Engineer: The target is a phosphoribosyltransferase, with this sequence: MALLQIDDTTRRDHWFLPEDCSCWYTGDYTARGGFGCSPTNDLISNFKKSVTRRGRPEYRWKEDAIARIGRAFRDAFRPDAYRQVTFVPIPPSKARAHPEHDDRMTLALAHMARLVRAELGIEADVRELVVQRQSYEASHTATTRARPEDLIALYAIDETISQPAPQQILIVDDVLTTGSHFVAMRQVLEARFPGVWIGGLFVARRKLADDADDFDTDGD

The starting minibinder is: MEEYYMEYKGYPVLTSYNDDGTITGKVYPPDDEGYSSEPIEFTVDSRDEFKKKLNEAIDELKKEEQ

Backbone model:
Amino acid sequence: MALLQIDDTTRRDHWFLPEDCSCWYTGDYTARGGFGCSPTNDLISNFKKSVTRRGRPEYRWKEDAIARIGRAFRDAFRPDAYRQVTFVPIPPSKARAHPEHDDRMTLALAHMARLVRAELGIEADVRELVVQRQSYEASHTATTRARPEDLIALYAIDETISQPAPQQILIVDDVLTTGSHFVAMRQVLEARFPGVWIGGLFVARRKLADDADDFDTDGD
Amino acid sequence: MEEYYMEYKGYPVLTSYNDDGTITGKVYPPDDEGYSSEPIEFTVDSRDEFKKKLNEAIDELKKEEQ
């Protein structure tokens, strides 16, 4: 997978993103594209497989997706980046106590760190610096996507792992959609670590398809 | 080549995106936990043909379930 950067041609799909942020991704996720539309869509689907399926044979494909994403992140940057950057995953929507808590990104970053150690001799800095106080299930409004201010209220810094202070931060998530989670994460981290450079790293960005083909609706 | 898993109409499906731009699908019977059954395998040049072959494979597997 090649590393790509959000630019003026792609930014409009991610309307909460400020113009001055640096965000990278490894592929396009076509909204409502269905399976078979791209390897990126299929990878994301496997990566996001529910943790309640653990123990079933198909769960290995989630584990495979985690490993592939970890490899992609290891391959993404020059060696010096791994000495300088703290990788901070966006917390899952289900909090740690929830039975559906999914730590897939933490696992992918752990695999990246193992590869960076084995192949570059560098101890990559991966920290779950931001935790969600409670599960976010915006179960009250049918009309809204999560706004940055709603997410900021749920986020907290885990001070047990806040030292040493990061030199640079990459906020990490699976799919860049509106950018609301990135903006909320950046605000919380900037408040705690003033002056630290903060960018984004995503497995994919959501591309709005010109003619979306919802493969799954053909079966209904 | 890298494979991707999904389920379609209850059938396990493995998809590969080949270097020549073709797409290979392997469709297994439902509940084939070890992927031990012989799949129905097809290779096509387009996503539209992939969808067609996938539905045909499922129809064939349904006949074998009788």
């Amino acid at each position: 997978m090649a590393l790509l950067q959000i630019d003026d041609t792609t930014r409009r799909d991610h309307w909460f993103l400020p113009e001055d942020c640096s965000c990278w991704y490894t592929g396009d996720y076509t909204a409502r594209g269905g399976f078979g539309c791209s390897p990126t869509n299929d990878l994301i689907s496997n990566f996001k497989k529910s943790v309640t399926r653990r123990g079933r044979p198909e769960y290995r494909w989630k584990e495979d997706a985690i490993a592939r994403i970890g490899r992609a992140f290891r391959d993404a940057f020059r060696p010096d980046a791994y000495r300088q950057v703290t990788f901070v995953p966006i917390p899952p929507s289900k909090a740690r106590a929830h039975p559906e808590h999914d730590d897939r990104m933490t696992l992918a970053l752990a695999h990246m760190a193992r590869l960076v150690r084995a192949e570059l001799g560098i101890e990559a800095d991966v920290r779950e610096l931001v935790v969600q106080r409670q599960s976010y299930e915006a179960s009250h409004t049918a009309t809204t996507r999560a706004r940055p201010e709603d997410l900021i209220a749920l986020y907290a810094i885990d001070e047990t792992i806040s030292q040493p202070a990061p030199q640079q931060i990459l906020i990490v998530d699976d799919v860049l959609t509106t950018g609301s989670h990135f903006v909320a994460m950046r605000q919380v981290l900037e408040a705690r670590f003033p002056g630290v450079w903060i960018g984004g790293l995503f497995v994919a960005r959501r591309k709005l398809a010109d003619d979306a083909d919802d493969f799954d609706t053909d079966g209904d | 080549m890298e494979e991707y898993y999904m389920e379609y109409k209850g059938y396990p499906v493995l998809t590969s995106y080949n270097d020549d731009g073709t797409i290979t699908g392997k469709v297994y019977p439902p509940d084939d936990e070890g992927y031990s059954s012989e799949p129905i395998e097809f290779t096509v040049d387009s996503r539209d043909e992939f969808k067609k072959k996938l539905n045909e494979a499922i129809d064939e597997l349904k006949k074998e379930e009788q």

Analyst: Every structure and binding outcome here comes from a computer prediction, and none is measured in an experiment.

Engineer: In the binder's first strand, Tyr4 lies against target Pro39, Asp42, Leu43 and Arg68, and hydrogen-bonds to Arg68. Predicted gain, loss or no change from Y4F?

Analyst: Essentially no change, so the parent, our best design so far, stays. Phenylalanine loses the hydrogen bond but touches the same residues, suggesting that the ring matters more than its hydroxyl.

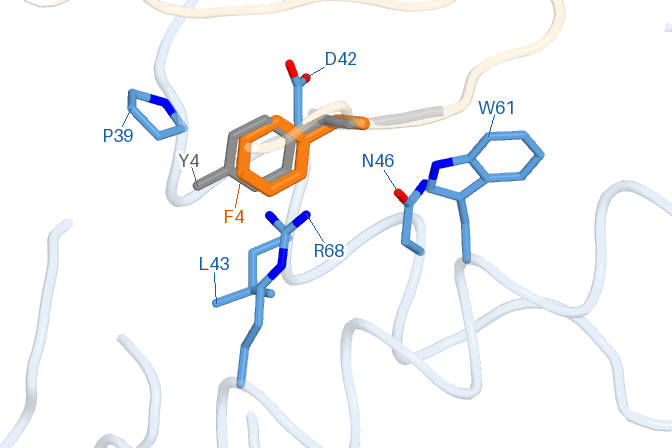
Y4F near target Pro39, Asp42, Leu43 and Arg68, with the old side chain gray, the new one orange and target residues blue. The close-ups each come from a single predicted structure, whose polar contacts are dashed; the discussion ignores those that don't recur across predictions.

Engineer: Lys51, in the binder's helix, rests on target Phe215. Would the K51N variant be predicted to bind less well than the parent?

Analyst: No, about as well, and the parent stays. Asparagine leaves Phe215 and only grazes target Phe35, so the original contact seems dispensable.

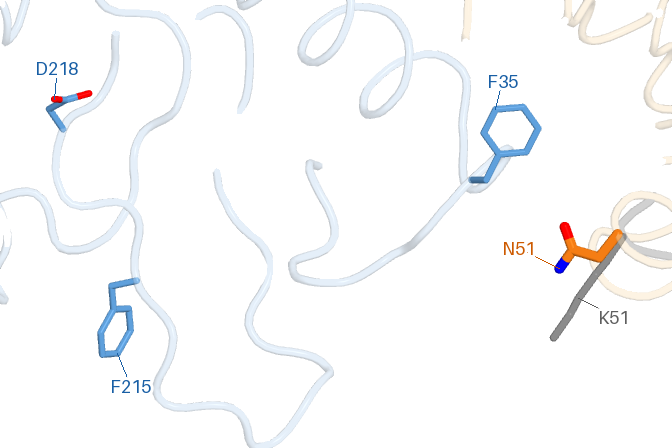
K51N with target Phe35, Phe215 and Asp218.

Engineer: Asp48, in the same helix, has no stable target contact. Tell me plainly whether D48A is predicted to help or harm binding.

Analyst: Neither, really, so we keep aspartate. Alanine makes no stable contact either, although binder Arg47 loses its hydrogen bond to target Gly33.

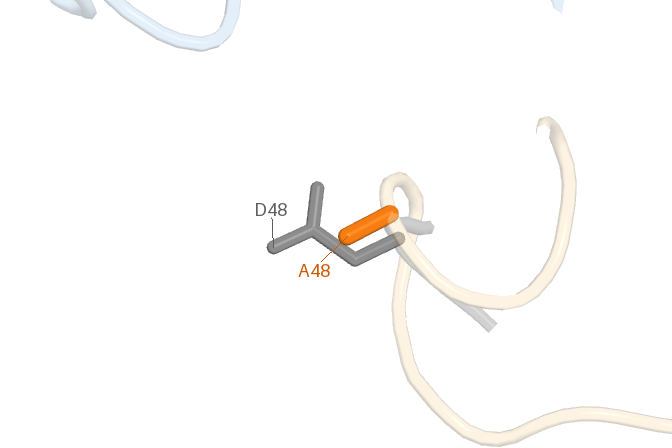
D48A, with no target residue close enough to draw.

Engineer: Leu14, in the binder's second strand, sits against target Trp61. Predicted gain, loss or no change from L14Y?

Analyst: A large loss, so leucine stays. The variant cannot be placed reliably on the target. Tyrosine may be too bulky here, but there are no dependable contacts to confirm that.

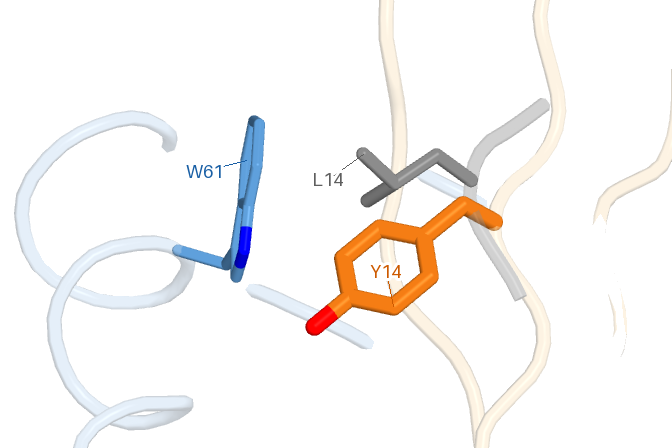
L14Y beside target Trp61.

Engineer: The binder's helix residue Arg47 touches target Gly36 and Cys37 and hydrogen-bonds to the backbone of Gly33 and Asp213. Would R47Q be expected to bind less well?

Analyst: No, better, and it becomes the parent. Glutamine keeps the Gly33, Gly36 and Cys37 contacts and trades Asp213 for a bond to Phe35's backbone. A shorter, neutral amide may fit this glycine-rich loop's exposed backbone better than arginine.

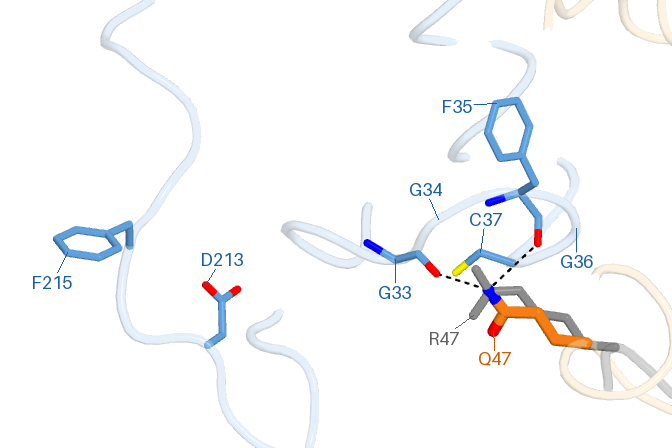
R47Q with the target's Gly33–Cys37 loop, Asp213 and Phe215.

Engineer: Binder Tyr5, in the first strand, touches target Glu58 and Trp61, and makes a backbone hydrogen bond with Asn46. Does Y5M help or harm predicted binding?

Analyst: It harms, so tyrosine stays. Methionine retains Asn46 and Trp61 but loses Glu58, and binder Glu2 loses its salt bridge to target Arg68. A broad ring probably covers this surface better than a flexible chain.

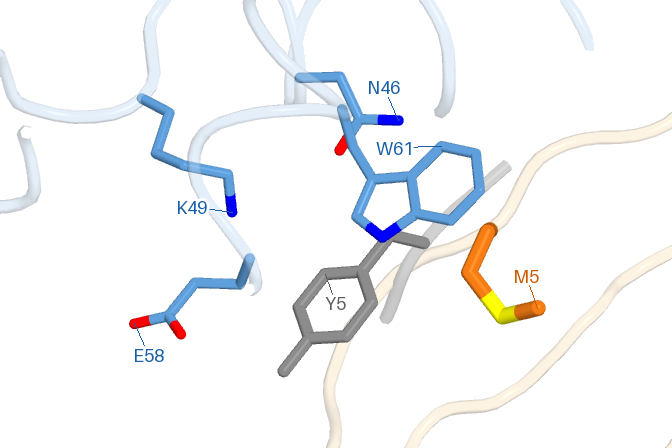
Y5M with target Asn46, Lys49, Glu58 and Trp61.

Engineer: With Gln47 in place, binder Tyr4 still touches target Pro39, Asp42, Leu43 and Arg68, hydrogen-bonding to the last. Predicted gain, loss or no change from Y4F now?

Analyst: A gain, and we carry it forward. Phenylalanine again gives up only the hydrogen bond, while binder Tyr35 now reaches target Pro57. The local contacts don't explain the different outcome, but a change's value can apparently depend on the parent.

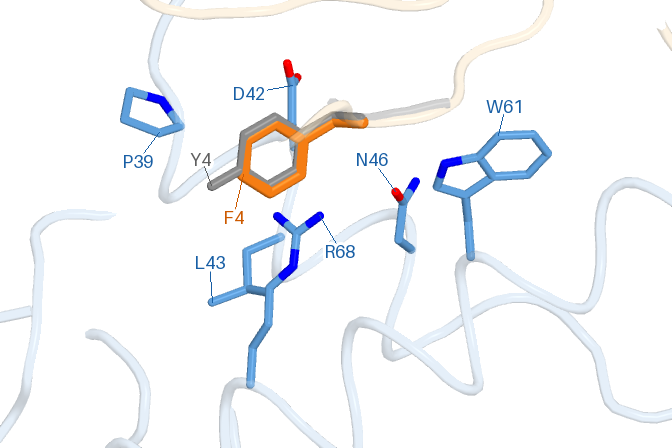
Y4F with target Pro39, Asp42, Leu43 and Arg68.

Engineer: Glu33, in a binder loop, has no lasting target contact in this parent. Would the E33Y variant be predicted to bind less well?

Analyst: Yes, less well, so the parent stands. The new tyrosine meets target Pro57, but binder Tyr35 loses that contact. One ring may simply displace the other.

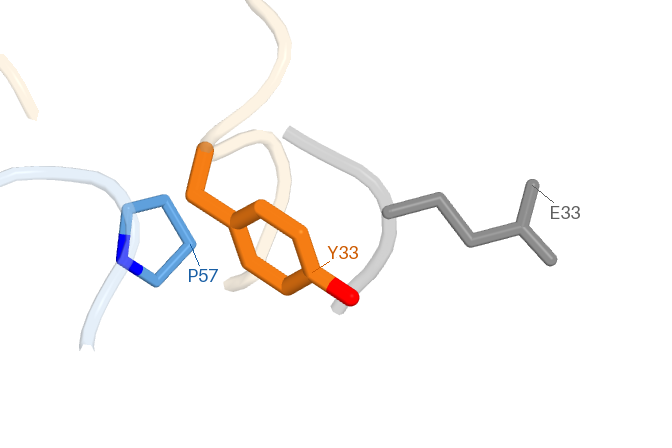
E33Y near target Pro57, with the old binder overlaid on the new pose.

Engineer: Ser46, in the loop before the binder's helix, also lacks a stable target contact. Plainly, is S46T expected to help or harm binding?

Analyst: Neither, and serine stays. Threonine's extra methyl group finds no partner on the target.

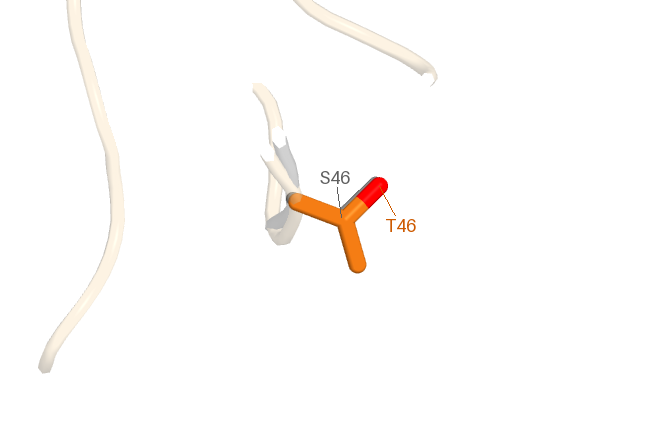
S46T, with no target residue within drawing range.

Engineer: Next come F4L, Y5I, Y8F and Y17F together, all in binder strands. Phe4 covers the target's Pro39–Leu43 patch and Arg68; Tyr5 meets Asn46, Lys49, Glu58 and Trp61; Tyr8 touches Phe35. Tyr17 lies along Gly36, Ser38, Pro39 and Asp42, hydrogen-bonding to Asp42 and Ser38's backbone. Predicted gain, loss or no change?

Analyst: A large loss, so none is kept. No trustworthy binding arrangement emerges. Removing rings and hydroxyls together may strip away too much of the interface, but no single change can be blamed.

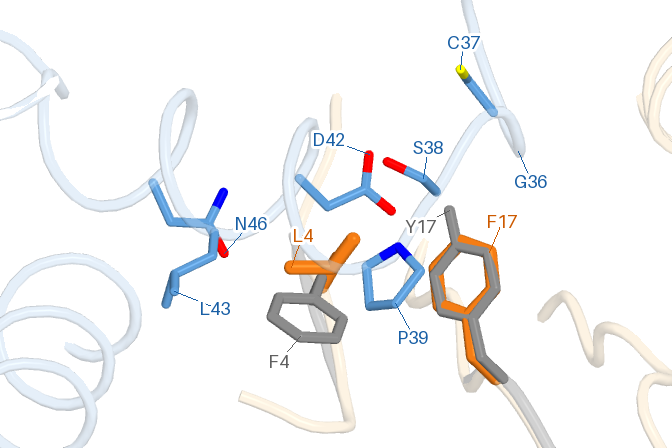
Y17F and F4L near target Ser38, Pro39, Asp42 and Leu43, with the variant overlaid on the earlier design's pose.

Engineer: Now take M6N, I23K, E33Y and S46T. In the binder's strands, Met6 touches target Phe35 and Ile23 skims Gly36, while loop residues Glu33 and Ser46 have no stable contacts. Would this variant be predicted to bind less well?

Analyst: No, better, and the whole set enters the parent. Asn6 keeps Phe35 and hydrogen-bonds to target Ser45, and Lys23 bonds to Gly36's backbone. Tyr33 lies against target Pro57, Glu58 and Trp61, with a backbone hydrogen bond to Arg60. Thr46 still makes no stable contact.

The added polar bonds and wider ring contact may outweigh losing binder Glu2's salt bridge again. Credit can't be divided, though E33Y's poor showing alone suggests that it depends on the accompanying changes.

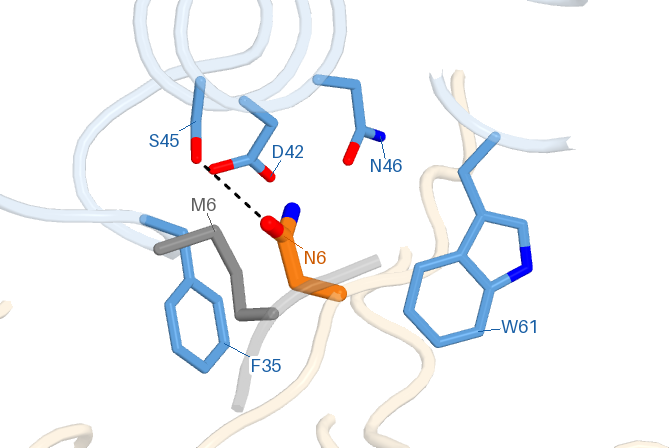
M6N with target Phe35, Asp42, Ser45 and Asn46.

Engineer: Consider F4Y, N6M, K23I and Y35F. The first three restore starting residues where the binder meets the target's Pro39–Leu43 patch, Ser45 and Gly36. The binder's loop residue Tyr35 hydrogen-bonds to target Arg60 and Trp61. Do they help or harm predicted binding?

Analyst: They harm it greatly, so the parent stays. The hydrogen bonds from binder positions 6, 23 and 35 vanish, while Tyr4's bond and Glu2's salt bridge to target Arg68 return. Those Arg68 interactions seem poor compensation, though no change is isolated.

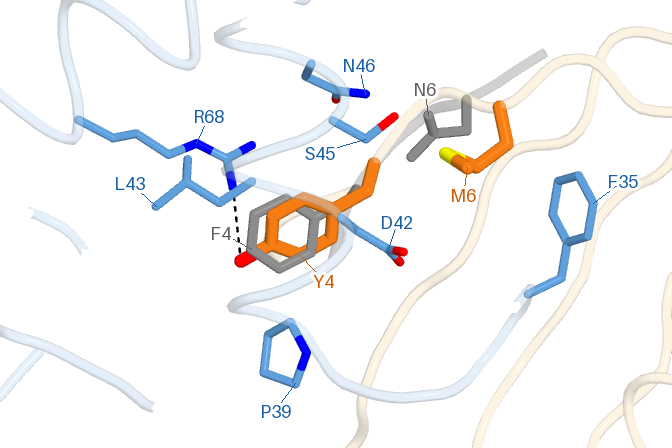
F4Y and N6M with target Phe35, Pro39, Leu43, Ser45 and Arg68.

Engineer: Binder Tyr35 therefore still bonds to target Arg60 and Trp61. Predicted gain, loss or no change from Y35D alone?

Analyst: A loss, and tyrosine stays. Aspartate holds no stable contact. Its charge could suit arginine, but it is probably too short to reach.

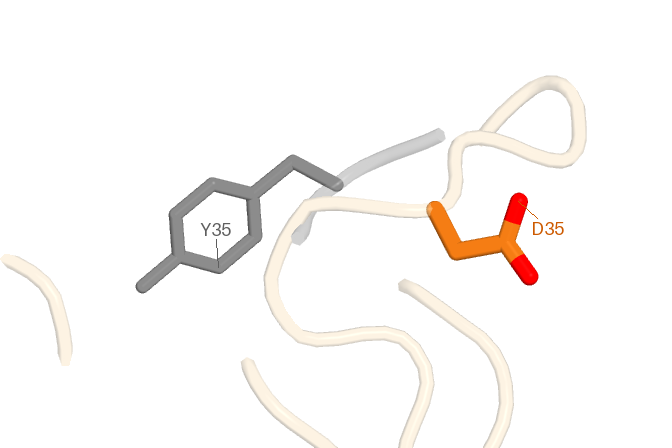
Y35D, with the old binder overlaid on the new pose and no target residue near enough to draw.

Engineer: Binder Gln47 touches target Gly36 and Cys37 and hydrogen-bonds to the backbone of Gly33, Phe35 and Cys37. Would Q47Y be expected to bind less well?

Analyst: No, about as well, so glutamine stays. Tyrosine lies along the same loop and bonds to Gly34's backbone, while binder Tyr17 and Lys23 gain bonds to Cys37's backbone. These may offset losing glutamine's bonds and binder Tyr35's bond to target Arg60.

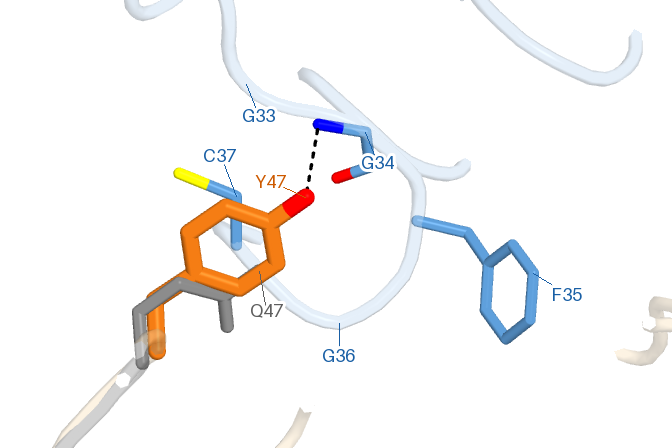
Q47Y with the target's Gly33–Cys37 loop.

Engineer: Binder Lys51 now only brushes target Arg32 and Gly33. Tell me plainly whether K51L helps or harms predicted binding.

Analyst: It helps, giving a new parent. Leucine settles against target Phe35, and binder Asn6 gains a hydrogen bond to target Asn46, although binder Gln47 loses some loop contacts. A nonpolar side chain probably shields Phe35's ring from water better than lysine or the earlier asparagine.

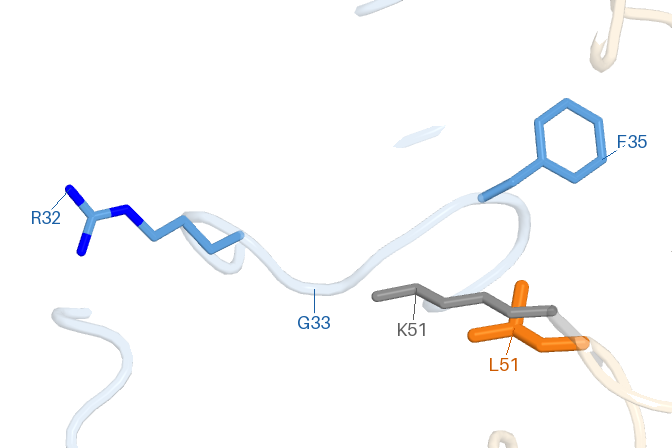
K51L with target Arg32, Gly33 and Phe35.

Engineer: Binder Tyr17 touches target Gly36, Ser38, Pro39 and Asp42, hydrogen-bonding to Asp42 and the backbone of Gly36 and Ser38. Predicted gain, loss or no change from Y17H?

Analyst: A loss, so we keep tyrosine. Histidine still touches Ser38 and Pro39 and bonds to Asp42, but the backbone bonds disappear. The smaller ring probably cannot span both the loop and the adjoining helix.

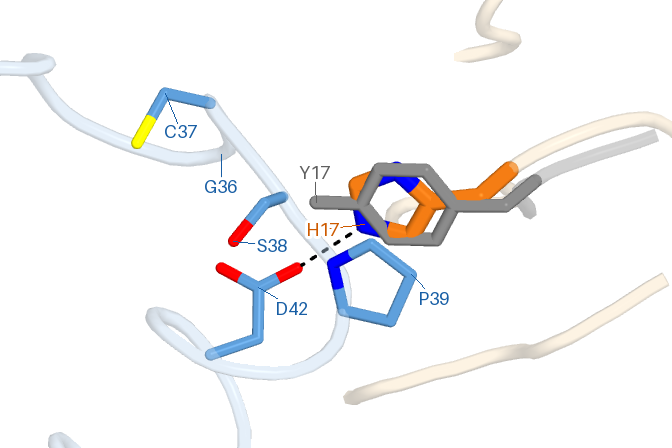
Y17H with target Gly36, Ser38, Pro39 and Asp42.

Engineer: With Leu51 present, binder Gln47 touches target Cys37 and bonds to Phe35's backbone. Would Q47Y be predicted to bind less well than this parent?

Analyst: Yes, less well, so glutamine remains. Tyrosine again follows the loop and bonds to target Gly34's backbone, but binder Leu51 loses Phe35. That may explain why a previously neutral change is now costly.

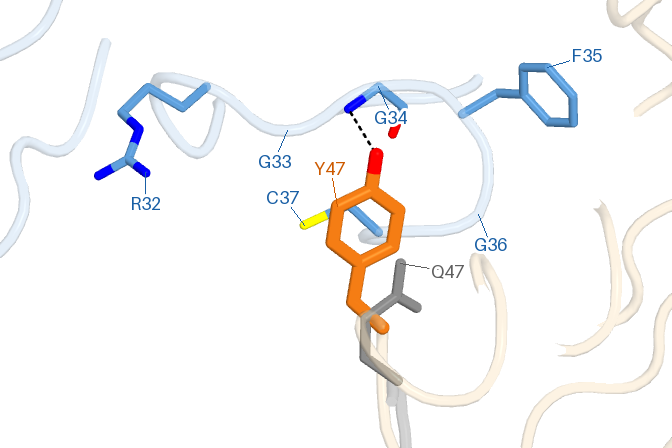
Q47Y with target Arg32 and the Gly33–Cys37 loop.

Engineer: Which design comes out best?

Analyst: The one carrying Y4F, M6N, I23K, E33Y, S46T, R47Q and K51L. It has a confidently modelled interface and is predicted to bind far better than the start: MEEFYNEYKGYPVLTSYNDDGTKTGKVYPPDDYGYSSEPIEFTVDTQDEFLKKLNEAIDELKKEEQ

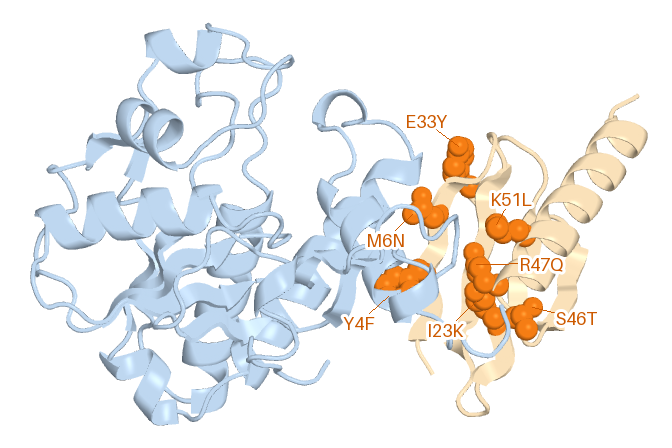
The final complex, with the target pale blue, the binder pale orange and side chains that differ from the start as orange spheres.

Engineer: What does this target want from a binder?

Analyst: The predictions favor enclosing target Phe35, here with binder Asn6, Tyr8, Val13, Phe50, Leu51 and Leu54, and a nonpolar residue at 51. They favor phenylalanine at binder position 4, against target Pro39 and Leu43, and tyrosines at 5, 33 and 35, around target Trp61.

The backbone of the target's Gly33–Ser38 loop suits hydrogen-bonding partners, supplied by binder Tyr17, Lys23 and Gln47, while binder Asn6 pairs with target Ser45 and Asn46. Support for Asn6, Lys23 and Tyr33 comes only from combined changes. Binder positions 46 and 48 tolerate the small changes tried.

The predictions argue against tyrosine at binder position 14, methionine at 5, histidine at 17, aspartate at 35, and removing several rings and hydroxyls at once. They also disfavor additions that cost a neighbor its contact, as tyrosine at 47 does beside Leu51.